User: What chemical problem does the bacterial large ribosomal subunit protein uL24 pose for a binder?

Model: Its strands and loops mix lysines and arginines with valine, leucine, isoleucine and proline. A binder has to cover nonpolar surface while accommodating flexible positive side chains that are costly to strip of water. Everything said here about structures and binding comes from computation, not measurement.

User: The target sequence is: MSKVNKSRLSHRPTIRLKKGDTVIIRGGADKGKTGKITAVLPKTASVIIEGVGSRKRHIHPNRHQPRGGTKDIQVPVPVSKVSLVFGGKPTRIGYALKKDGSKTRVARSAGNKEIK

The starting design, a helical minibinder of 76 residues, is: GEEEKMYLEYELTDEAIDRAIEYFRERGYSSFSDDEIERIIREIVYNLAGDRLSDKIKEKMTSTVFNVVVYRLDNQ

Each candidate is compared with the parent sequence, meaning the best design so far. Does the binder edit I17L tend to improve or spoil binding?

Model: It tends to spoil predicted binding, so I17 stays. This isoleucine in helix 1 only grazes target L41, and leucine makes no lasting target contact. The two are isomers, so the difference probably lies in how their branching fits at the edge of the interface.

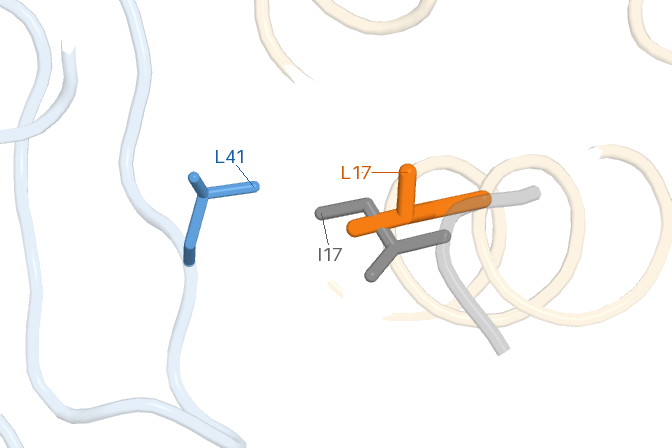
I17L beside target L41, with the old side chain in gray, the new one in orange and the target in blue. Dashes in these pictures mark polar contacts in a single prediction; only those that persist from model to model count as bonds in the text.

User: Does binding survive E9I intact?

Model: No, it is predicted to weaken sharply, and E9 stays. From helix 1, the glutamate forms a salt bridge with target K19. With isoleucine, the binder cannot be placed reliably on the target. Isoleucine has no charge to offer the lysine, which suggests that this pairing helps anchor the helix.

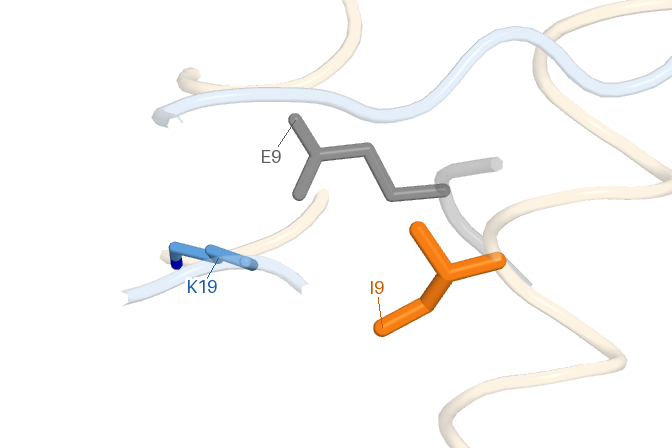
E9I with target K19.

User: Would R52K leave the binder binding any differently from the parent sequence?

Model: Yes, more strongly in the predictions, and R52K is carried forward. Neither arginine nor lysine at this loop position keeps steady contact with the target. Elsewhere, binder V68 stops resting against target P76. These contacts do not explain the gain.

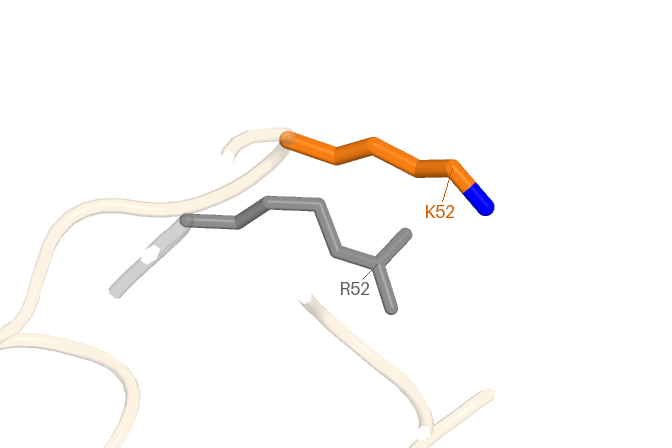
R52K, with no target residue near enough to draw.

User: Should D14I be considered a downgrade?

Model: Yes, a large predicted downgrade, so D14 remains. This helix 1 aspartate lies against target L41 and K43 and hydrogen bonds to the backbone of K43. The isoleucine candidate has no dependable bound arrangement. A likely reason is that a nonpolar, branched side chain cannot replace a short polar one that meets the target's backbone.

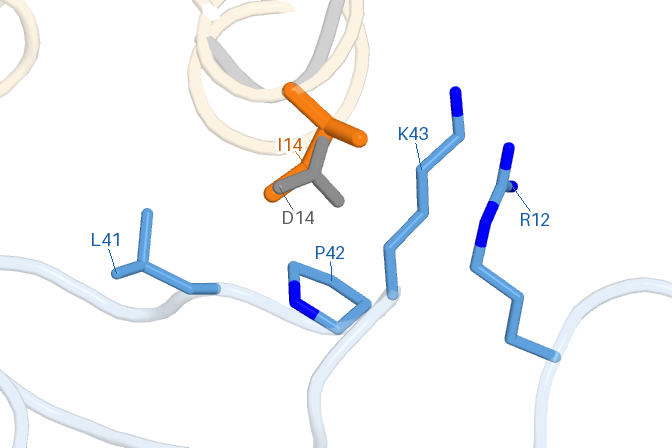
D14I laid onto the earlier design's pose, with target R12, L41, P42 and K43.

User: Judge Y71E: does binding to the target drop?

Model: Yes, predicted binding drops steeply, and Y71 is kept. The tyrosine in helix 3 covers target V75 and P76, whereas with glutamate the binder's placement becomes uncertain. That nonpolar patch plausibly suits a broad ring much better than a carboxylate, which prefers to stay in water.

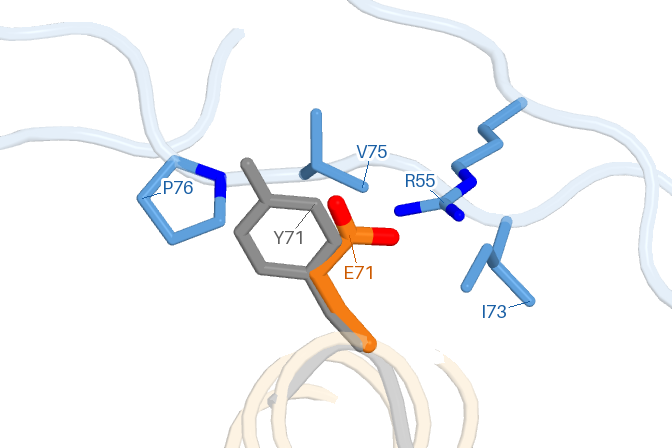
Y71E superimposed on the earlier design's pose, with target R55, I73, V75 and P76.

User: Does K60E tend to improve binding or spoil it?

Model: It tends to improve computed binding, so the parent sequence becomes R52K+K60E. Binder K60, in helix 3, puts a positive charge close to target K19. Glutamate forms a salt bridge with that lysine, apparently turning a repulsion into an attraction. Target K19 now has acidic partners on both helix 1 and helix 3.

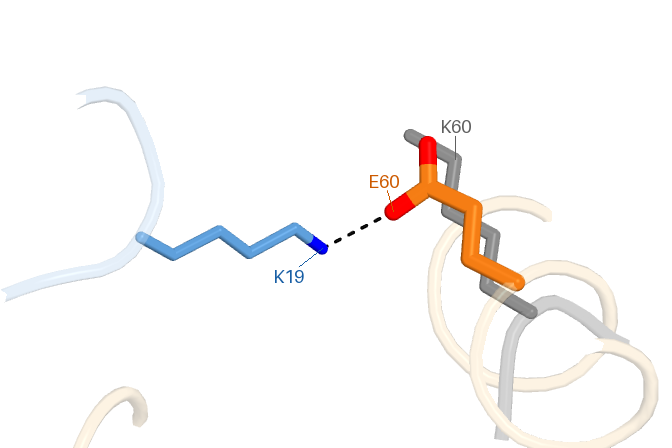
K60E with target K19.

User: Does binding come through I44L intact?

Model: No, it weakens in the predictions, and I44 stays. Neither residue at this helix 2 position holds a contact with the target, so the interface offers no explanation. The altered branching might disturb the binder's own packing, but that is conjecture.

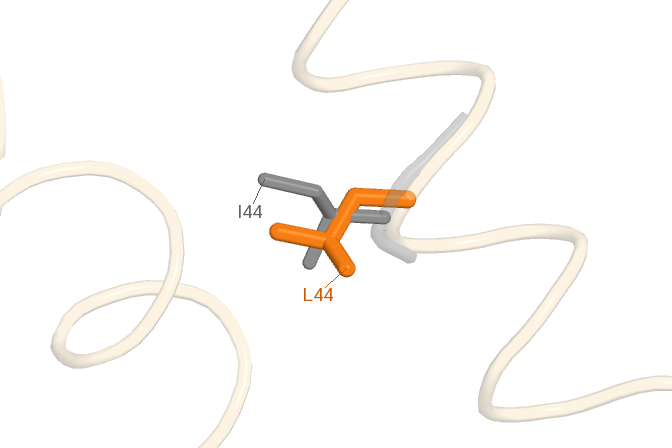
I44L, with no target residue close enough to show.

User: Would D18V make the binder bind any differently?

Model: No, essentially no differently as modelled, so the parent sequence keeps D18. The helix 1 aspartate forms a salt bridge with target K43, which valine only brushes. The bridge seems to add little net benefit, as often happens when water can solvate both charges nearly as well as they satisfy each other.

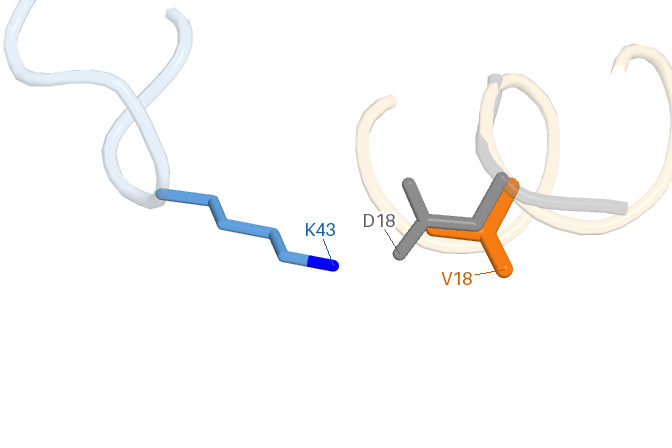
D18V next to target K43.

User: Does D35S count as a downgrade from the parent sequence?

Model: No, it is predicted to be a lateral move and is not adopted. D35, in helix 2, just reaches target H64, and serine has no persistent target contact. Binder Y10 gains packing against target K19 elsewhere, with no net benefit. So marginal a contact with the histidine probably leaves little to lose.

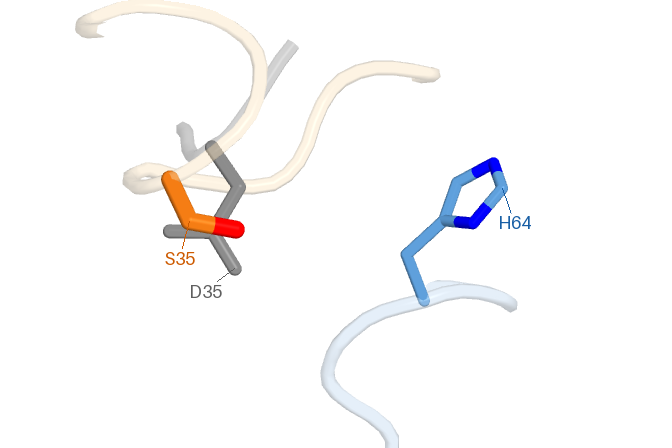
D35S with target H64.

User: Judge F66Q: does binding fall?

Model: No, predicted binding holds steady, and the parent sequence is unchanged. Phenylalanine at this helix 3 position only skims target K71, and glutamine does the same. Neither engages the lysine closely, which may be why trading a ring for an amide matters so little.

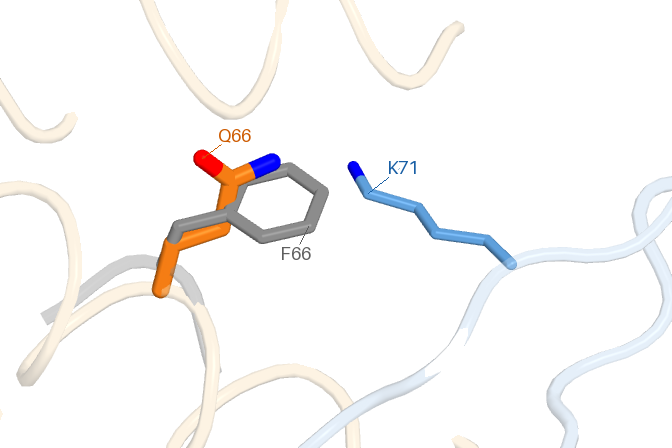
F66Q beside target K71.

User: Is Y10I likely to improve or spoil binding?

Model: It is expected to spoil it badly, so Y10 stays. This helix 1 tyrosine hydrogen bonds to the backbone of target K19 and sits against target V40 and P42. Isoleucine retains only the P42 contact, and binder D14 also loses its bond to the backbone of target K43.

New packing of binder N67 against target Q74, and of binder V68 against target L41, does not compensate. Tyrosine seems to seat the helix by combining a broad ring with a polar tip, and isoleucine has neither.

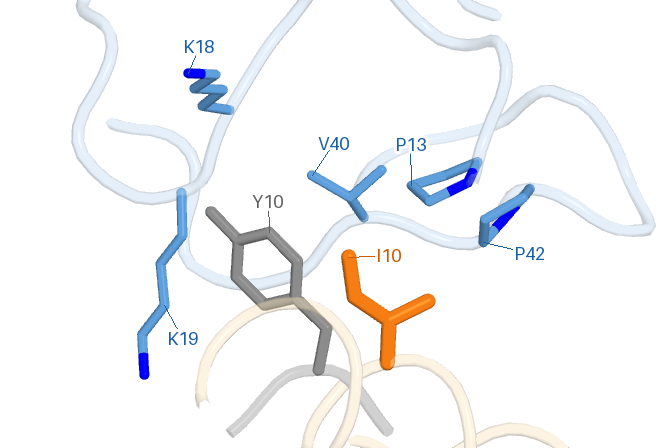
Y10I among target P13, K18, K19, V40 and P42.

User: Does binding survive F66Y intact?

Model: Yes, and it is predicted to improve, making the parent sequence R52K+K60E+F66Y. Where phenylalanine hardly reaches target K71 from helix 3, tyrosine lies against it and hydrogen bonds to it. Binder D34 and E38, in helix 2, also gain salt bridges with that lysine.

The added hydroxyl may hold the flexible lysine where the acids can meet it. Since glutamine brings no gain here, polarity alone seems insufficient, and the ring probably supplies the necessary reach and orientation.

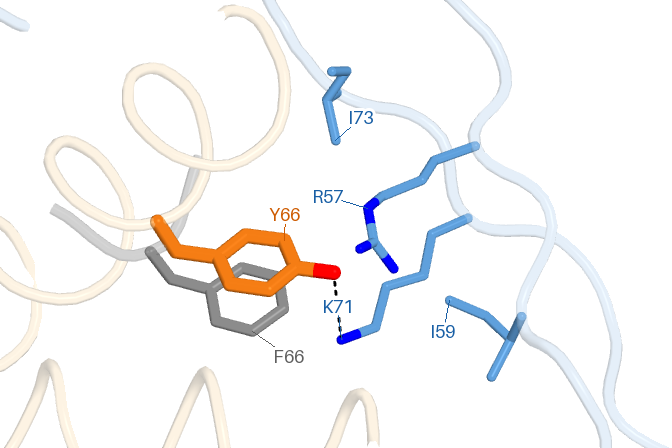
F66Y with target R57, I59, K71 and I73.

User: Would V70D bind any differently from the parent sequence?

Model: Yes, far more weakly by prediction, so V70 is retained. This helix 3 valine nestles against target R57 and I73. Aspartate still touches R57 and forms salt bridges with target R55 and R57, but gives up I73. Binder Y29 also loses its hydrogen bond to target R57, and binder D34 and E38 lose their bridges to target K71.

The new charge pairs apparently cannot repay the lost nonpolar contact and the disruption around them. Having arginines nearby does not by itself make a position suitable for an acid.

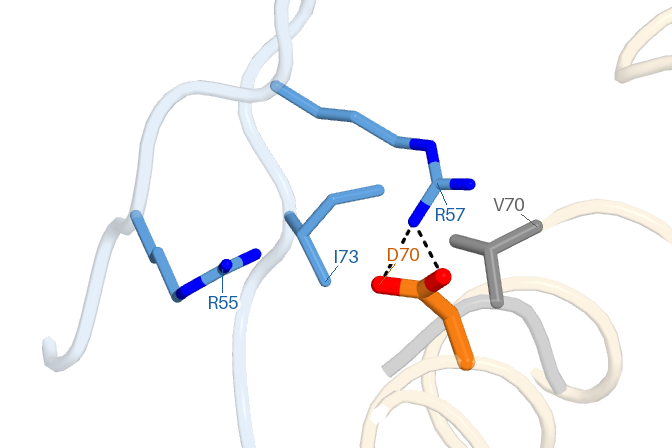
V70D with target R55, R57 and I73.

User: Should Y29F be considered a downgrade?

Model: No, it is essentially a lateral move in the predictions, and Y29 stays. The loop tyrosine hydrogen bonds to target R57, while phenylalanine, lacking the hydroxyl, makes only glancing contact. The bond looks dispensable, perhaps because that arginine also has binder D34 and D74 as partners.

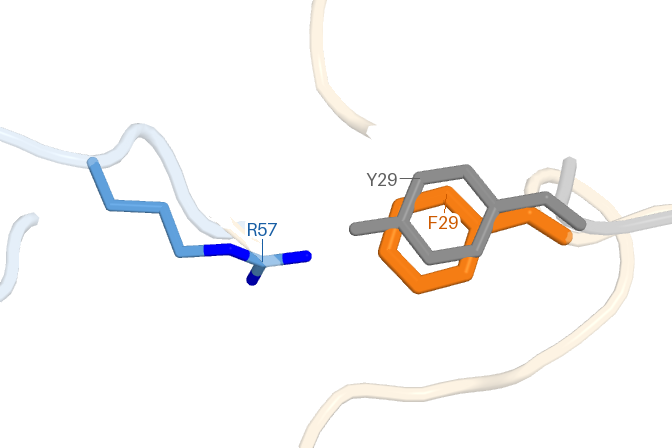
Y29F beside target R57.

User: Judge D14W: does binding to the target drop?

Model: Yes, computed binding drops a long way, and D14 is kept. Tryptophan rests against target K43 and T44, but lacks the aspartate's contact with target L41 and its bond to the K43 backbone. Binder Y7 gains packing against target R12. Meanwhile, binder Y10 loses its backbone bond to target K19, binder D18 its bridge to target K43, and binder Y71 its contact with target P76.

The bulky ring may shift the whole interface. Both isoleucine and tryptophan fare poorly here, which points to a need for a small hydrogen bond acceptor at this spot on helix 1.

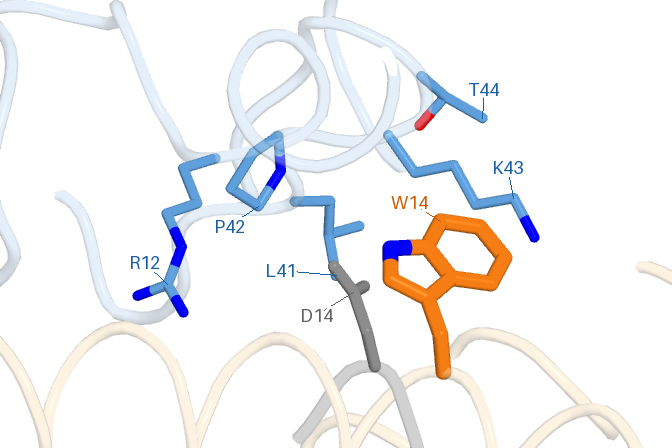
D14W among target R12, L41, P42, K43 and T44.

User: Does N67S tend to improve or spoil binding?

Model: It seems to do neither in the predictions, so N67 remains. Both side chains at this helix 3 position touch target I73, and serine adds a hydrogen bond to the backbone of target Q74. Binder Y66 trades its bond to target K71 for one to target R57 and gains contact with I73, while binder Y71 leaves target P76. The gains and losses plausibly cancel.

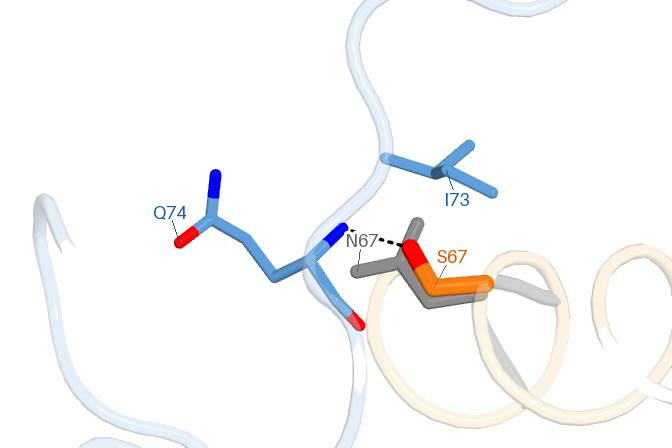
N67S with target I73 and Q74.

User: Does binding stay intact with E4N?

Model: Yes, intact as modelled, though with no gain, so the edit is not kept. Position 4 lies near the start of helix 1, where neither glutamate nor asparagine makes a steady target contact. Its charge appears to matter little.

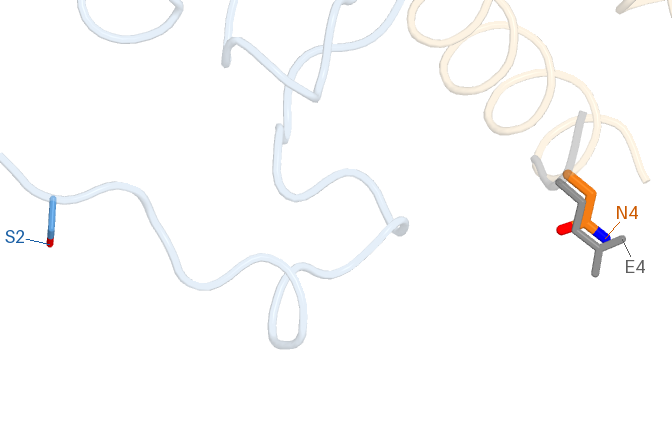
E4N with target S2.

User: Would N67Y leave the binder binding any differently?

Model: No, predicted binding is essentially the same, and N67 again stays. Asparagine touches target I73, while tyrosine spreads across target I48, I73 and Q74. The contacts do not show why the wider coverage brings no benefit. Taken with serine, this suggests a helix 3 position that tolerates quite different sizes.

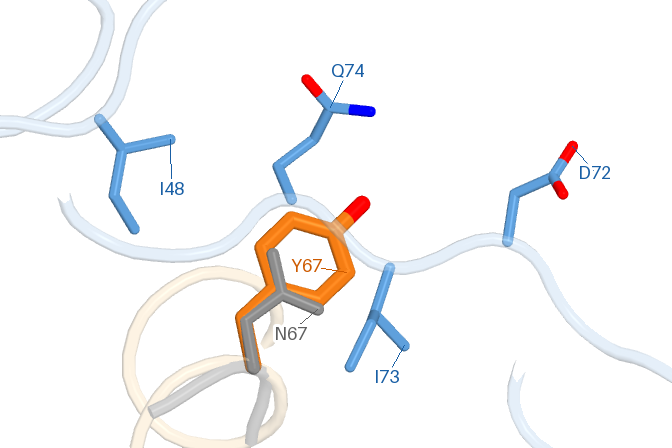
N67Y with target I48, D72, I73 and Q74.

User: Is E11D a downgrade from the parent sequence?

Model: No, it is computed to be a sideways step, and E11 stays. This helix 1 glutamate forms a salt bridge with target R12 in the starting design, but has no stable target contact in the parent sequence. Aspartate has none either, so shortening the side chain while keeping its charge probably changes little.

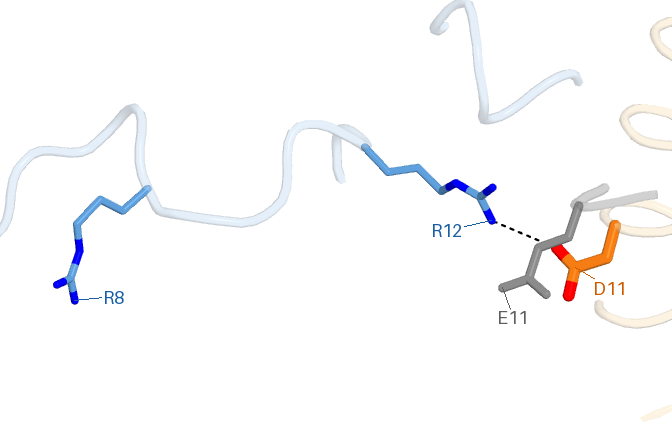
E11D with target R8 and R12.

User: Which design comes out best overall?

Model: R52K+K60E+F66Y, which is predicted to bind far better than the starting design and has a confidently modelled interface. Its sequence is: GEEEKMYLEYELTDEAIDRAIEYFRERGYSSFSDDEIERIIREIVYNLAGDKLSDKIKEEMTSTVYNVVVYRLDNQ

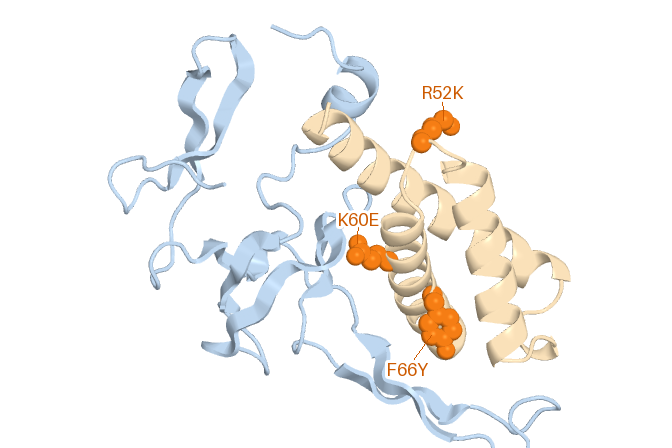
The whole final complex, with the target in pale blue, the binder in pale orange and the side chains changed by R52K+K60E+F66Y as orange spheres.

User: What does this target want from a binder?

Model: The predictions favor well-placed acids around a set of close nonpolar contacts. On binder helix 1, that means an acid at position 9 for target K19, a tyrosine at 10 to cover target V40 and P42 and reach the K19 backbone, and a compact aspartate at 14 for the backbone of target K43.

On binder helix 3, they favor an acid at 60, also facing target K19, and a tyrosine at 66 to engage target K71 alongside binder D34 and E38. Position 70 suits a small nonpolar side chain against target R57 and I73, and position 71 an aromatic ring over target V75 and P76. Lysine is preferred to arginine at binder position 52, and isoleucine to leucine at 17 and 44, though the contacts say little about why. Binder positions 4, 11, 18, 29, 35 and 67 tolerate the edits tried.

The predictions argue against a positive charge beside target K19, nonpolar replacements for binder E9 or D14, removing the tyrosine at binder position 10, and acids at binder positions 70 or 71. Even on this positively charged target, they favor a new acid where it relieves a repulsion and disfavor one that displaces nonpolar packing.